Designing a nanobody against an Archangiaceae kinase

The target is a serine/threonine protein kinase from Archangiaceae, possibly a single domain of it.

Target sequence: MVLSVLVSLLVVTAPSGDGWNTYANSRYGYSVAVPAGLQGQGESGNGDGQEFQDSTGKAVLKVWASPVVELDGTPESKTDLAWNRKAAVERWRKQKVRITYQPKGKGWWVLSGEDSQGRVLYLKQLEKEGVVYGFEWSHPKGAKAWQDATARIARDFKLP

Starting nanobody, numbered sequentially like the target: QVQLVESGGGLVQAGGSLRLSCAASGSISSKNISGWYRQAPGKQRELVATIDSESTTHYADSVKGRFTISRDNAKNTVYLQMNSLKPEDTAVYYCRHIQFGVFSPAEYWGQGTQVTVSS

Modelled complex:
């Protein structure tokens, strides 16, 4: 366990005064605020994003971006914002996550939910210039450590 | 994480055949879509054929009936059998692999293999 976690360090901005950090993704140019106490699990092999976890593994932030592409050459297979929302709803249904809030607007949507293990989840995606950006934040319901984290993550999720 | 290597390109007379191979290595997911695209000089890259993990296929109209895409899951390899080749099939052919990651598809491309069809 000890020392073999050499997190490949990307360009990292200085931590804020309250222990939060910023993850800046060089491939897609987005950045996201990372709650205090979360550690990166290593950037994905294709450089699209990363997962961060607290020491218990129960507070998890996943962040990523992906290009809009046609999977099989038909317009119906285009992986735009609507396609990604449908996929997320299907995934949450299989994970037994109950959707509690699902607003959407021009170029974005949110799903909020609760799973059977007492966790709350917040998933947001935005589409800009042919790329879909997103994060999914989850933590134990009612945990005071995370009381205002969702709003800050959403506010400070910056697209290029 | 996933590397793709194309092979099987070359020079062939019109009416001839070639078989392209795309070998994938690394962490391959069971849910994926693979395909072939081509790009002739001065043109945009265009779809040739796709095959998903359930072996459902799709072909561009220009190759339908002449080209067949297939897969060998044990070898993580996708093939494009190209019959009745025409000079207009001349292009660099690229293998494309999409697999479904944590939230969205992950897309990978090979380096390409040249196909030249002489009249």
């Amino acid at each position: 366990m000890v020392l073999s976690v050499l997190v490949s360090l990307l360009v990292v901005t200085a931590p804020s005064g309250d222990g939060w950090n910023t993850y800046a993704n060089s491939r897609y140019g987005y950045s996201v605020a990372v709650p205090a106490g979360l550690q990166g699990q290593g950037e994905s092999g294709n450089g699209d994003g990363q997962e961060f976890q607290d020491s218990t593994g129960k507070a998890v932030l996943k962040v990523w971006a992906s290009p809009v592409v046609e999977l099989d050459g038909t317009p119906e297979s285009k992986t735009d914002l609507a396609w990604n929302r449908k996929a997320a709803v299907e995934r949450w249904r299989k994970q037994k996550v109950r959707i509690t809030y699902q607003p959407k607007g021009k170029g974005w949507w949110v799903l909020s939910g609760e799973d059977s293990q007492g966790r709350v989840l917040y998933l947001k995606q935005l589409e800009k210039e042919g790329v879909v950006y997103g994060f999914e934040w989850s933590h134990p319901k009612g945990a005071k450590a995370w009381q205002d984290a969702t709003a800050r993550i959403a506010r400070d999720f910056k697209l290029p | 994480q996933v590397q793709l290597v194309e092979s099987g390109g070359g020079l062939v007379q019109a009416g001839g055949s070639l078989r392209l191979s795309c070998a994938a290595s690394g962490s391959i997911s069971s849910k994926n879509i693979s395909g072939w695209y081509r790009q002739a000089p001065g043109k945009q890259r265009e779809l040739v054929a796709t095959i998903d993990s359930e072996s459902t296929t799709h072909y561009a109209d220009s190759v339908k009936g002449r080209f067949t895409i297939s897969r060998d899951n044990a070898k993580n390899t996708v093939y494009l059998q190209m019959n009745s080749l025409k000079p207009e099939d001349t292009a660099v052919y690229y293998c494309r692999h999409i697999q479904f990651g944590v939230f969205s598809p992950a897309e990978y491309w090979g380096q390409g293999t040249q196909v030249t069809v002489s009249s």

All structures here, and all verdicts on whether a mutation helps binding, are computed rather than measured.

Problem: What do Ile33→Lys, Phe103→Leu and Tyr108→Val do to the nanobody?

Solution: The design ranks far lower, with no reliable binding mode. In the starting parent sequence, Ile33 of CDR1 rests against target Leu71, Phe103 of CDR3 meets target Lys62, Trp64 and Arg91, and Tyr108 grazes target Asn46. Burying a charge or losing an aromatic ring could each be costly.

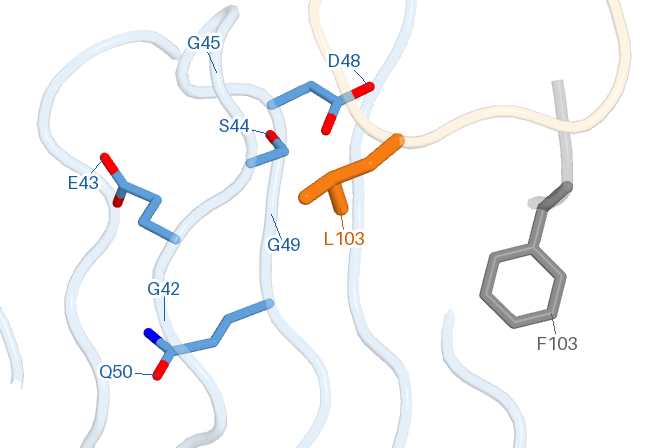
Phe103→Leu laid onto the parent's pose near target Asp48 and Gln50, with the old side chain gray, the new one orange and target residues blue. Each close-up shows one of several predicted models, with close polar atoms joined by dashes; only those that persist from model to model count as bonds in the text.

Problem: How do Ile98→Val, Phe103→Tyr and Ala106→His fare, all in CDR3?

Solution: The ranking holds about level, so the parent sequence stays. Val98 keeps the contact with target Leu71. Tyr103 still meets target Lys62 and Trp64 but loses Arg91, while His106 gains hydrogen bonds to target Asn46 and Asp48. Gains and losses may cancel.

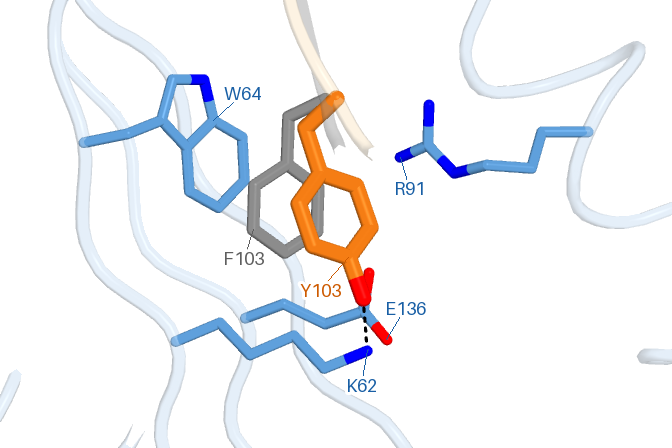
Phe103→Tyr with target Lys62, Trp64, Arg91 and Glu136.

Problem: What about His58→Ser in CDR2 with Pro105→Arg in CDR3?

Solution: This pair ranks much lower and cannot be placed with confidence. His58 lay against target Asp72, and Pro105 lightly touched target Ser66 and Thr79. A long, charged arginine may fit poorly there, though the two mutations cannot be separated.

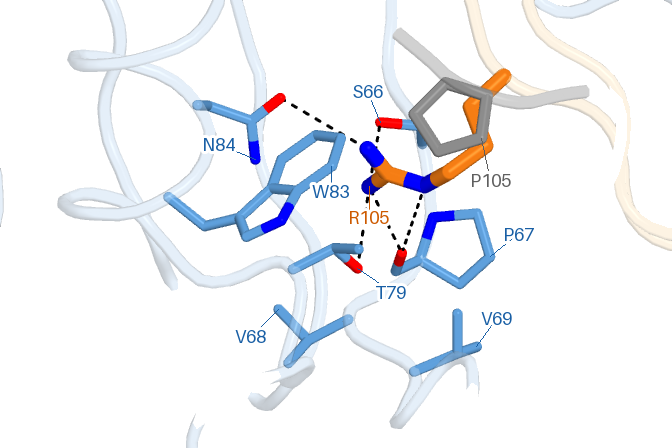
Pro105→Arg with target Ser66, Val69, Thr79 and Trp83.

Problem: What happens with Thr50→Asn in CDR2 and Arg96→Tyr in CDR3?

Solution: The design ranks far lower, and no dependable complex emerges. Thr50 contacted target Asp72, and Arg96 hydrogen-bonded to the backbone of Glu70 and Leu71 in the same loop. A rigid tyrosine probably cannot reproduce those bonds.

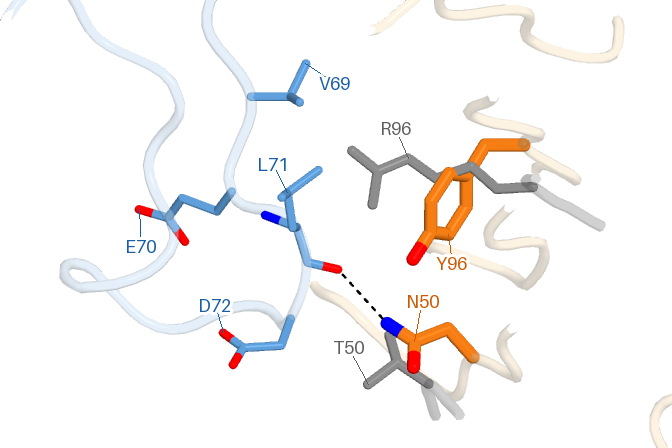
Arg96→Tyr and Thr50→Asn beside target Glu70, Leu71 and Asp72.

Problem: What does Pro105→Val do alone?

Solution: It ranks higher and becomes the parent sequence. Valine keeps proline's light contacts with target Ser66 and Thr79 and also brushes Pro67 and Val69. A compact, branched hydrophobic side chain seems to suit this spot, and removing the proline ring may also let CDR3 settle differently.

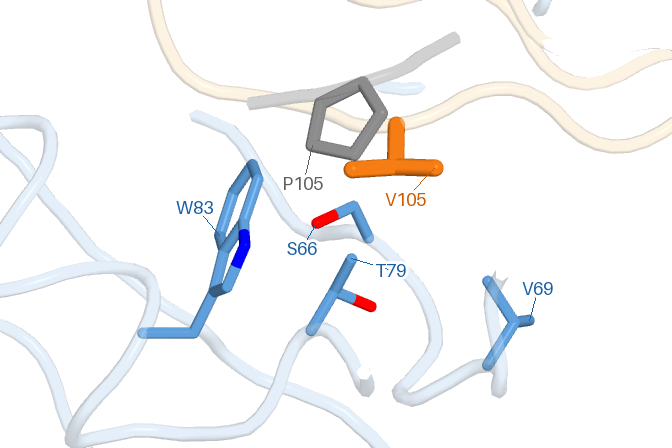
Pro105→Val with target Ser66, Val69, Thr79 and Trp83.

Problem: Next, how do His58→Asn, Ile98→Val and Val105→Phe compare?

Solution: Together they rank far lower. Phe105 presses more firmly on target Ser66, Pro67, Val69 and Thr79 and reaches Leu71. However, Val98 now only skims Leu71, and Asn58 loses the histidine's hydrogen bond to the target Asp72 backbone. The large ring may gain its contacts at its neighbors' expense.

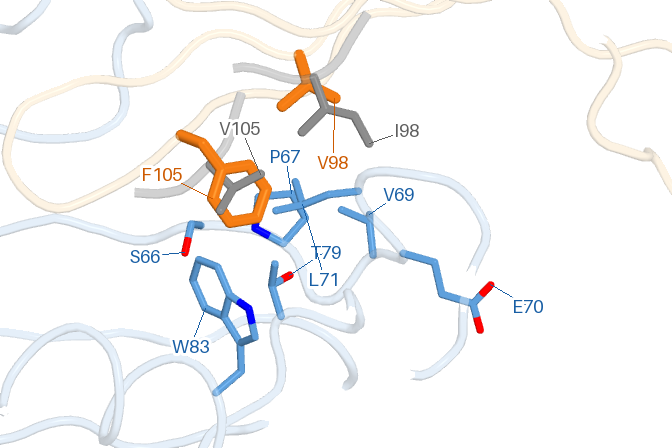
Val105→Phe and Ile98→Val with target Ser66, Pro67, Val69, Leu71 and Thr79.

Problem: What follows from Ile33→Leu, Arg96→Tyr and Phe103→Glu?

Solution: A far lower rank, without a credible binding mode. Ile33 touched target Leu71, Arg96 bonded to the target Glu70 backbone, and Phe103 sat among target Lys62, Trp64, Arg91 and Glu136. Glutamate might suit the two basic residues, but it gives up the ring and brings a like charge toward Glu136. Any of the mutations could be responsible.

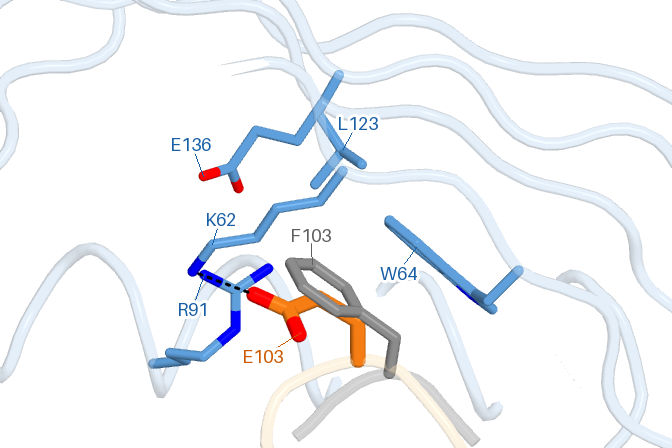
Phe103→Glu with target Lys62, Trp64, Arg91 and Glu136.

Problem: And Phe103→His with Glu107→Tyr?

Solution: The pair ranks far below the parent sequence, and its placement is uncertain. Histidine offers target Trp64 a smaller, more polar ring than phenylalanine did. Glu107, in CDR3, only grazed target Val69, but its replacement may matter too.

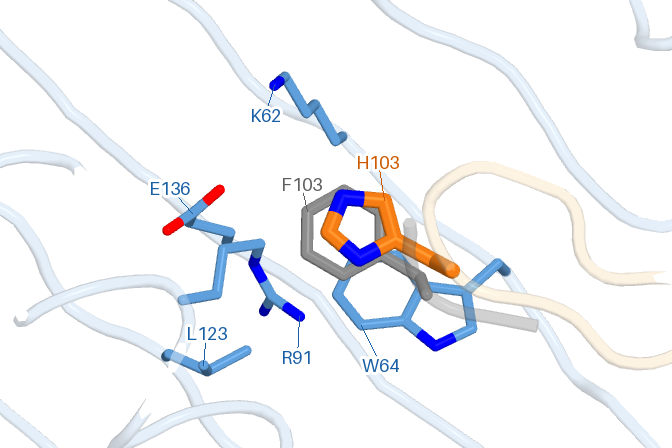
Phe103→His with target Lys62, Trp64, Arg91 and Glu136.

Problem: What do Phe103→Tyr and Ser104→Thr do together?

Solution: They rank higher, and both are carried forward. Tyr103 stays against target Lys62, Trp64 and Arg91, adds hydrogen bonds to Lys62 and Glu136, and bonds to Trp64 through its backbone. Thr104 extends serine's contact with target Ser66 to Asp48 and Trp64. Binder Ile98 gains target Val69, while Ile33 loosens from Leu71. An added hydroxyl and methyl plausibly complement these target strands, but tyrosine brought no net gain in its earlier combination, so neither gets sole credit.

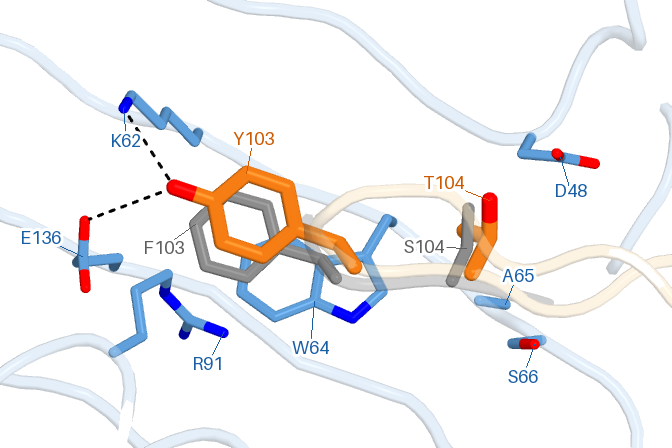
Phe103→Tyr and Ser104→Thr with target Asp48, Lys62, Trp64, Ser66 and Glu136.

Problem: How does the design respond to Ile33→Val, Ile98→Val and Phe100→Thr?

Solution: Its rank hardly moves, and the parent sequence is kept. Val98 loses target Val69, and Thr100 in CDR3 loses target Trp83, but both hold on to Leu71. Val33 moves closer to target Leu71 and Asp72, and binder Thr50 bonds to the Asp72 backbone, perhaps compensating.

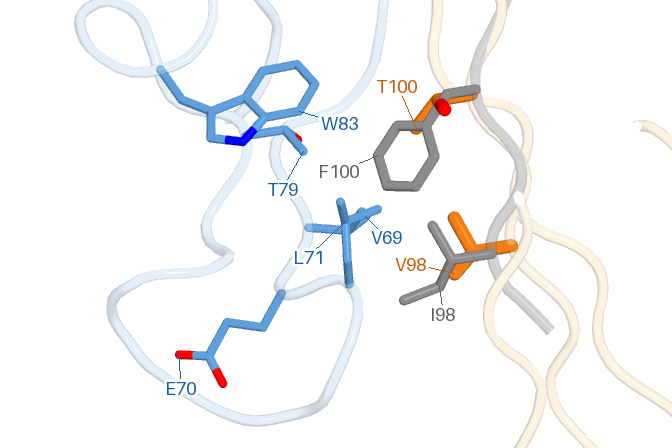
Phe100→Thr and Ile98→Val with target Val69, Leu71 and Trp83.

Problem: What about Ser34→Met, His58→Asn and Ile98→Val?

Solution: This design ranks about the same and is not adopted. Position 34, in CDR1, makes no steady target contact either way, and the light touch at 58 shifts from target Gly73 to Asp72. Val98 loses target Val69 and only skims Leu71. Since Asn58 and Val98 are tolerated here, Phe105 becomes the likelier cause of their earlier drop.

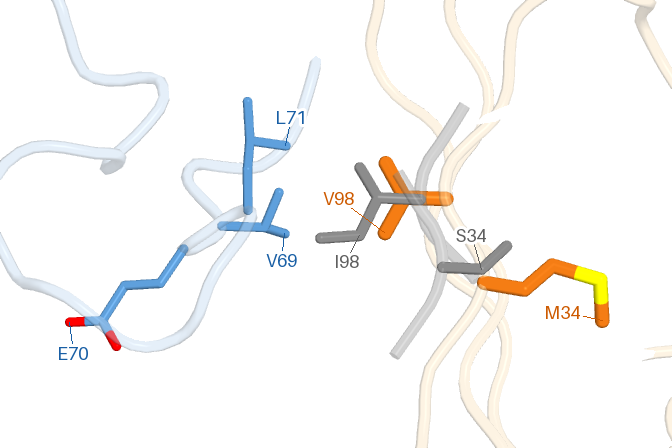
Ile98→Val and Ser34→Met with target Val69, Glu70 and Leu71.

Problem: What is the effect of Arg96→Lys?

Solution: The rank is essentially unchanged, and arginine stays. Lysine keeps the hydrogen bond to the target Glu70 backbone but loses the salt bridge with Asp72. That bridge therefore looks dispensable, at least while a long, positive side chain still reaches the backbone.

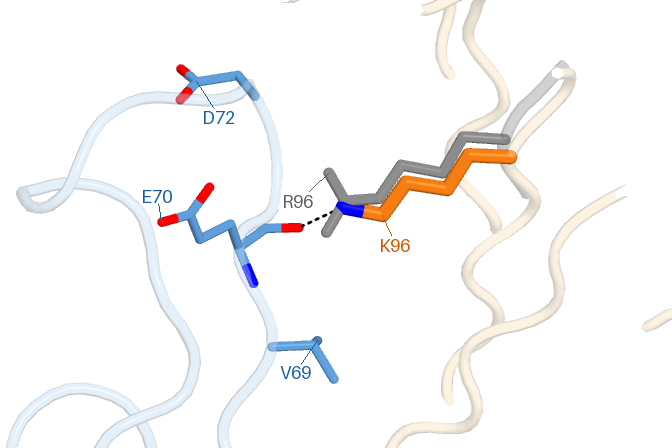
Arg96→Lys with target Val69, Glu70 and Asp72.

Problem: How do Ser29→Leu in CDR1 and Ser55→Gly and His58→Asn in CDR2 fare?

Solution: The trio ranks higher and becomes the parent sequence. Positions 29 and 55 have no steady target contact before or after, and Asn58 gives up a faint touch on target Gly73. The contacts do not explain this gain.

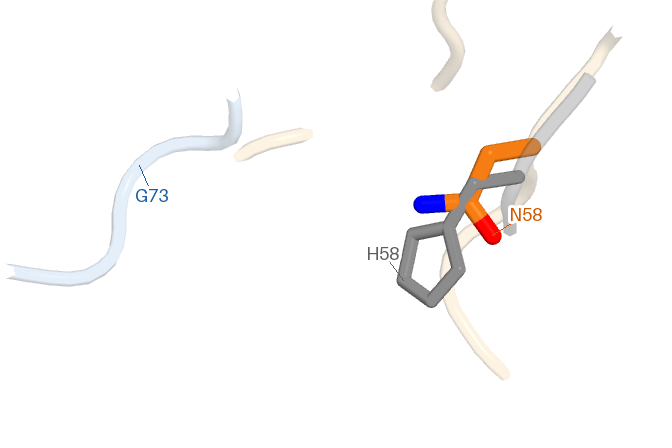
His58→Asn near target Gly73.

Problem: What happens with Phe100→Tyr, Val102→Ile and Glu107→Ile?

Solution: The design ranks far lower. Tyr100 keeps target Leu71 but loses Trp83. Ile102 leans on target Arg91 without valine's backbone hydrogen bond to it, and Ile107 adds target Pro67 to its Val69 contact. Binder Val105 also loses its packing with target Val69, Thr79 and Trp83, suggesting that CDR3 has shifted.

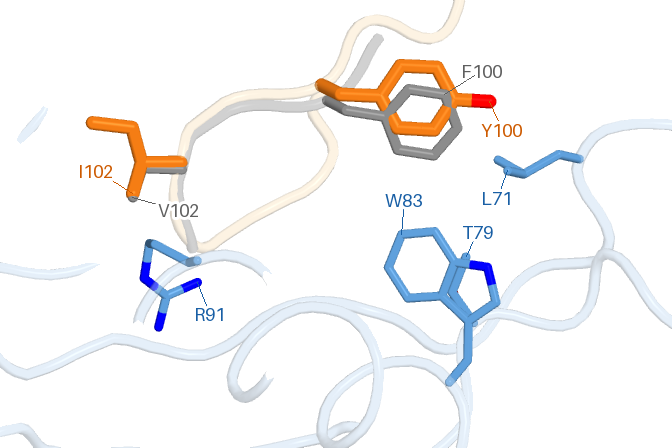
Phe100→Tyr and Val102→Ile with target Leu71, Trp83 and Arg91.

Problem: What do Lys31→Asp, Phe100→Ile and Ala106→His bring?

Solution: The result ranks on a par with the parent sequence, which remains in place. Position 31, in CDR1, makes no steady target contact. Ile100 keeps target Leu71 but not Trp83, and His106 again hydrogen-bonds to target Asn46 and Asp48. Those bonds may be offset by lost packing at binder Ile98 and Val105.

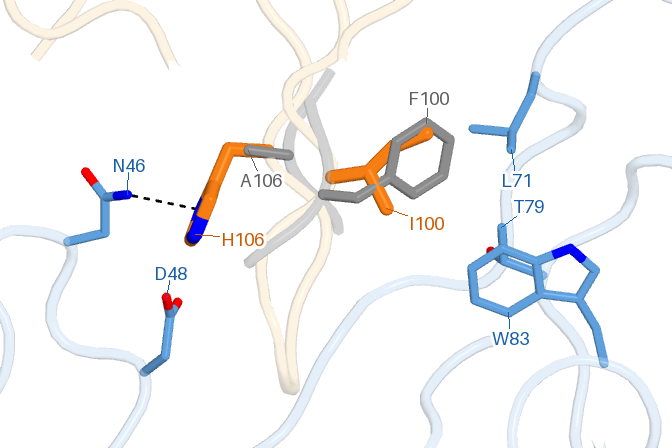
Phe100→Ile and Ala106→His with target Asn46, Asp48, Leu71 and Trp83.

Problem: How do Arg96→Gln and Glu107→Gly compare?

Solution: They rank much lower. Neutral Gln96 merely brushes target Glu70, losing the hydrogen bond to its backbone. Gly107 gives up target Val69, as does binder Val105. Both mutations appear to loosen the hold on the same target loop.

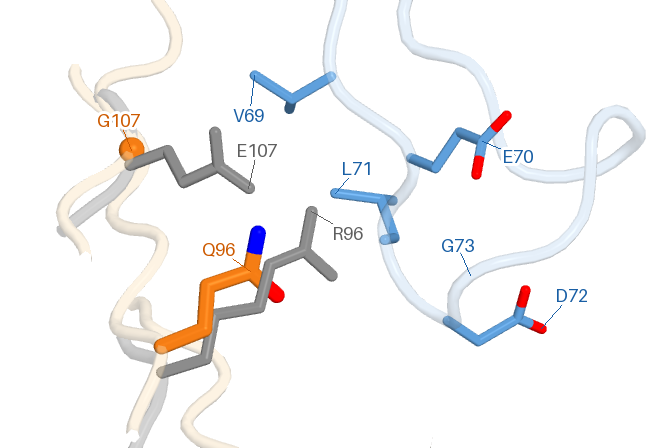
Arg96→Gln and Glu107→Gly with target Val69, Glu70 and Leu71.

Problem: What does Glu107→Lys do alone?

Solution: It ranks far lower, with no trustworthy placement. Glu107 lay against target Val69, a contact that does not explain so large a loss. Designs with tyrosine, isoleucine or glycine here also dropped, so the glutamate may help maintain the shape or charge balance of CDR3.

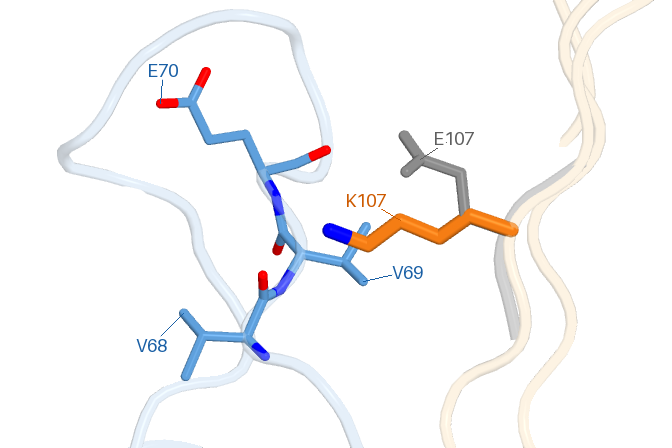
Glu107→Lys laid onto the parent's pose beside target Val68, Val69 and Glu70.

The best design overall carries Ser29→Leu, Ser55→Gly, His58→Asn, Phe103→Tyr, Ser104→Thr and Pro105→Val. It ranks far higher than the start, and its interface is predicted with confidence.

Final sequence: QVQLVESGGGLVQAGGSLRLSCAASGSILSKNISGWYRQAPGKQRELVATIDSEGTTNYADSVKGRFTISRDNAKNTVYLQMNSLKPEDTAVYYCRHIQFGVYTVAEYWGQGTQVTVSS

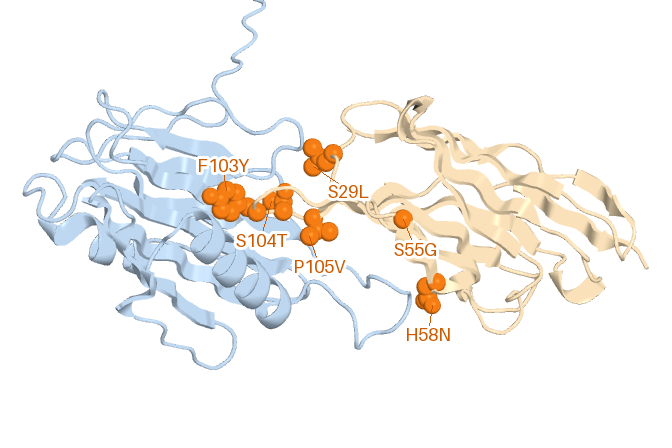
The final complex, with the target pale blue, the nanobody pale orange and the mutated side chains as orange spheres.

The predictions favor a binder that holds this target mainly through CDR3. Against the target's strands, they prefer Tyr103, whose ring lies by Trp64 and Arg91 and which hydrogen-bonds to Lys62 and Glu136, together with Thr104. Position 105 suits a compact hydrophobe such as valine, nestled among target Val69, Thr79 and Trp83 with its backbone bonded to Ser66. Binder Val102 adds a backbone bond to target Arg91.

Along the target loop from Val69 to Leu71, the predictions favor arginine or lysine at binder position 96 to reach the Glu70 backbone, and glutamate at 107. Positions 98 and 100 cover target Leu71 and tolerate smaller side chains.

The clearest thing to avoid is lysine at 107. Other replacements there, neutral residues at 96, bulky ones at 105, and leucine, histidine or glutamate at 103 also look unfavorable, though they appear only alongside other mutations.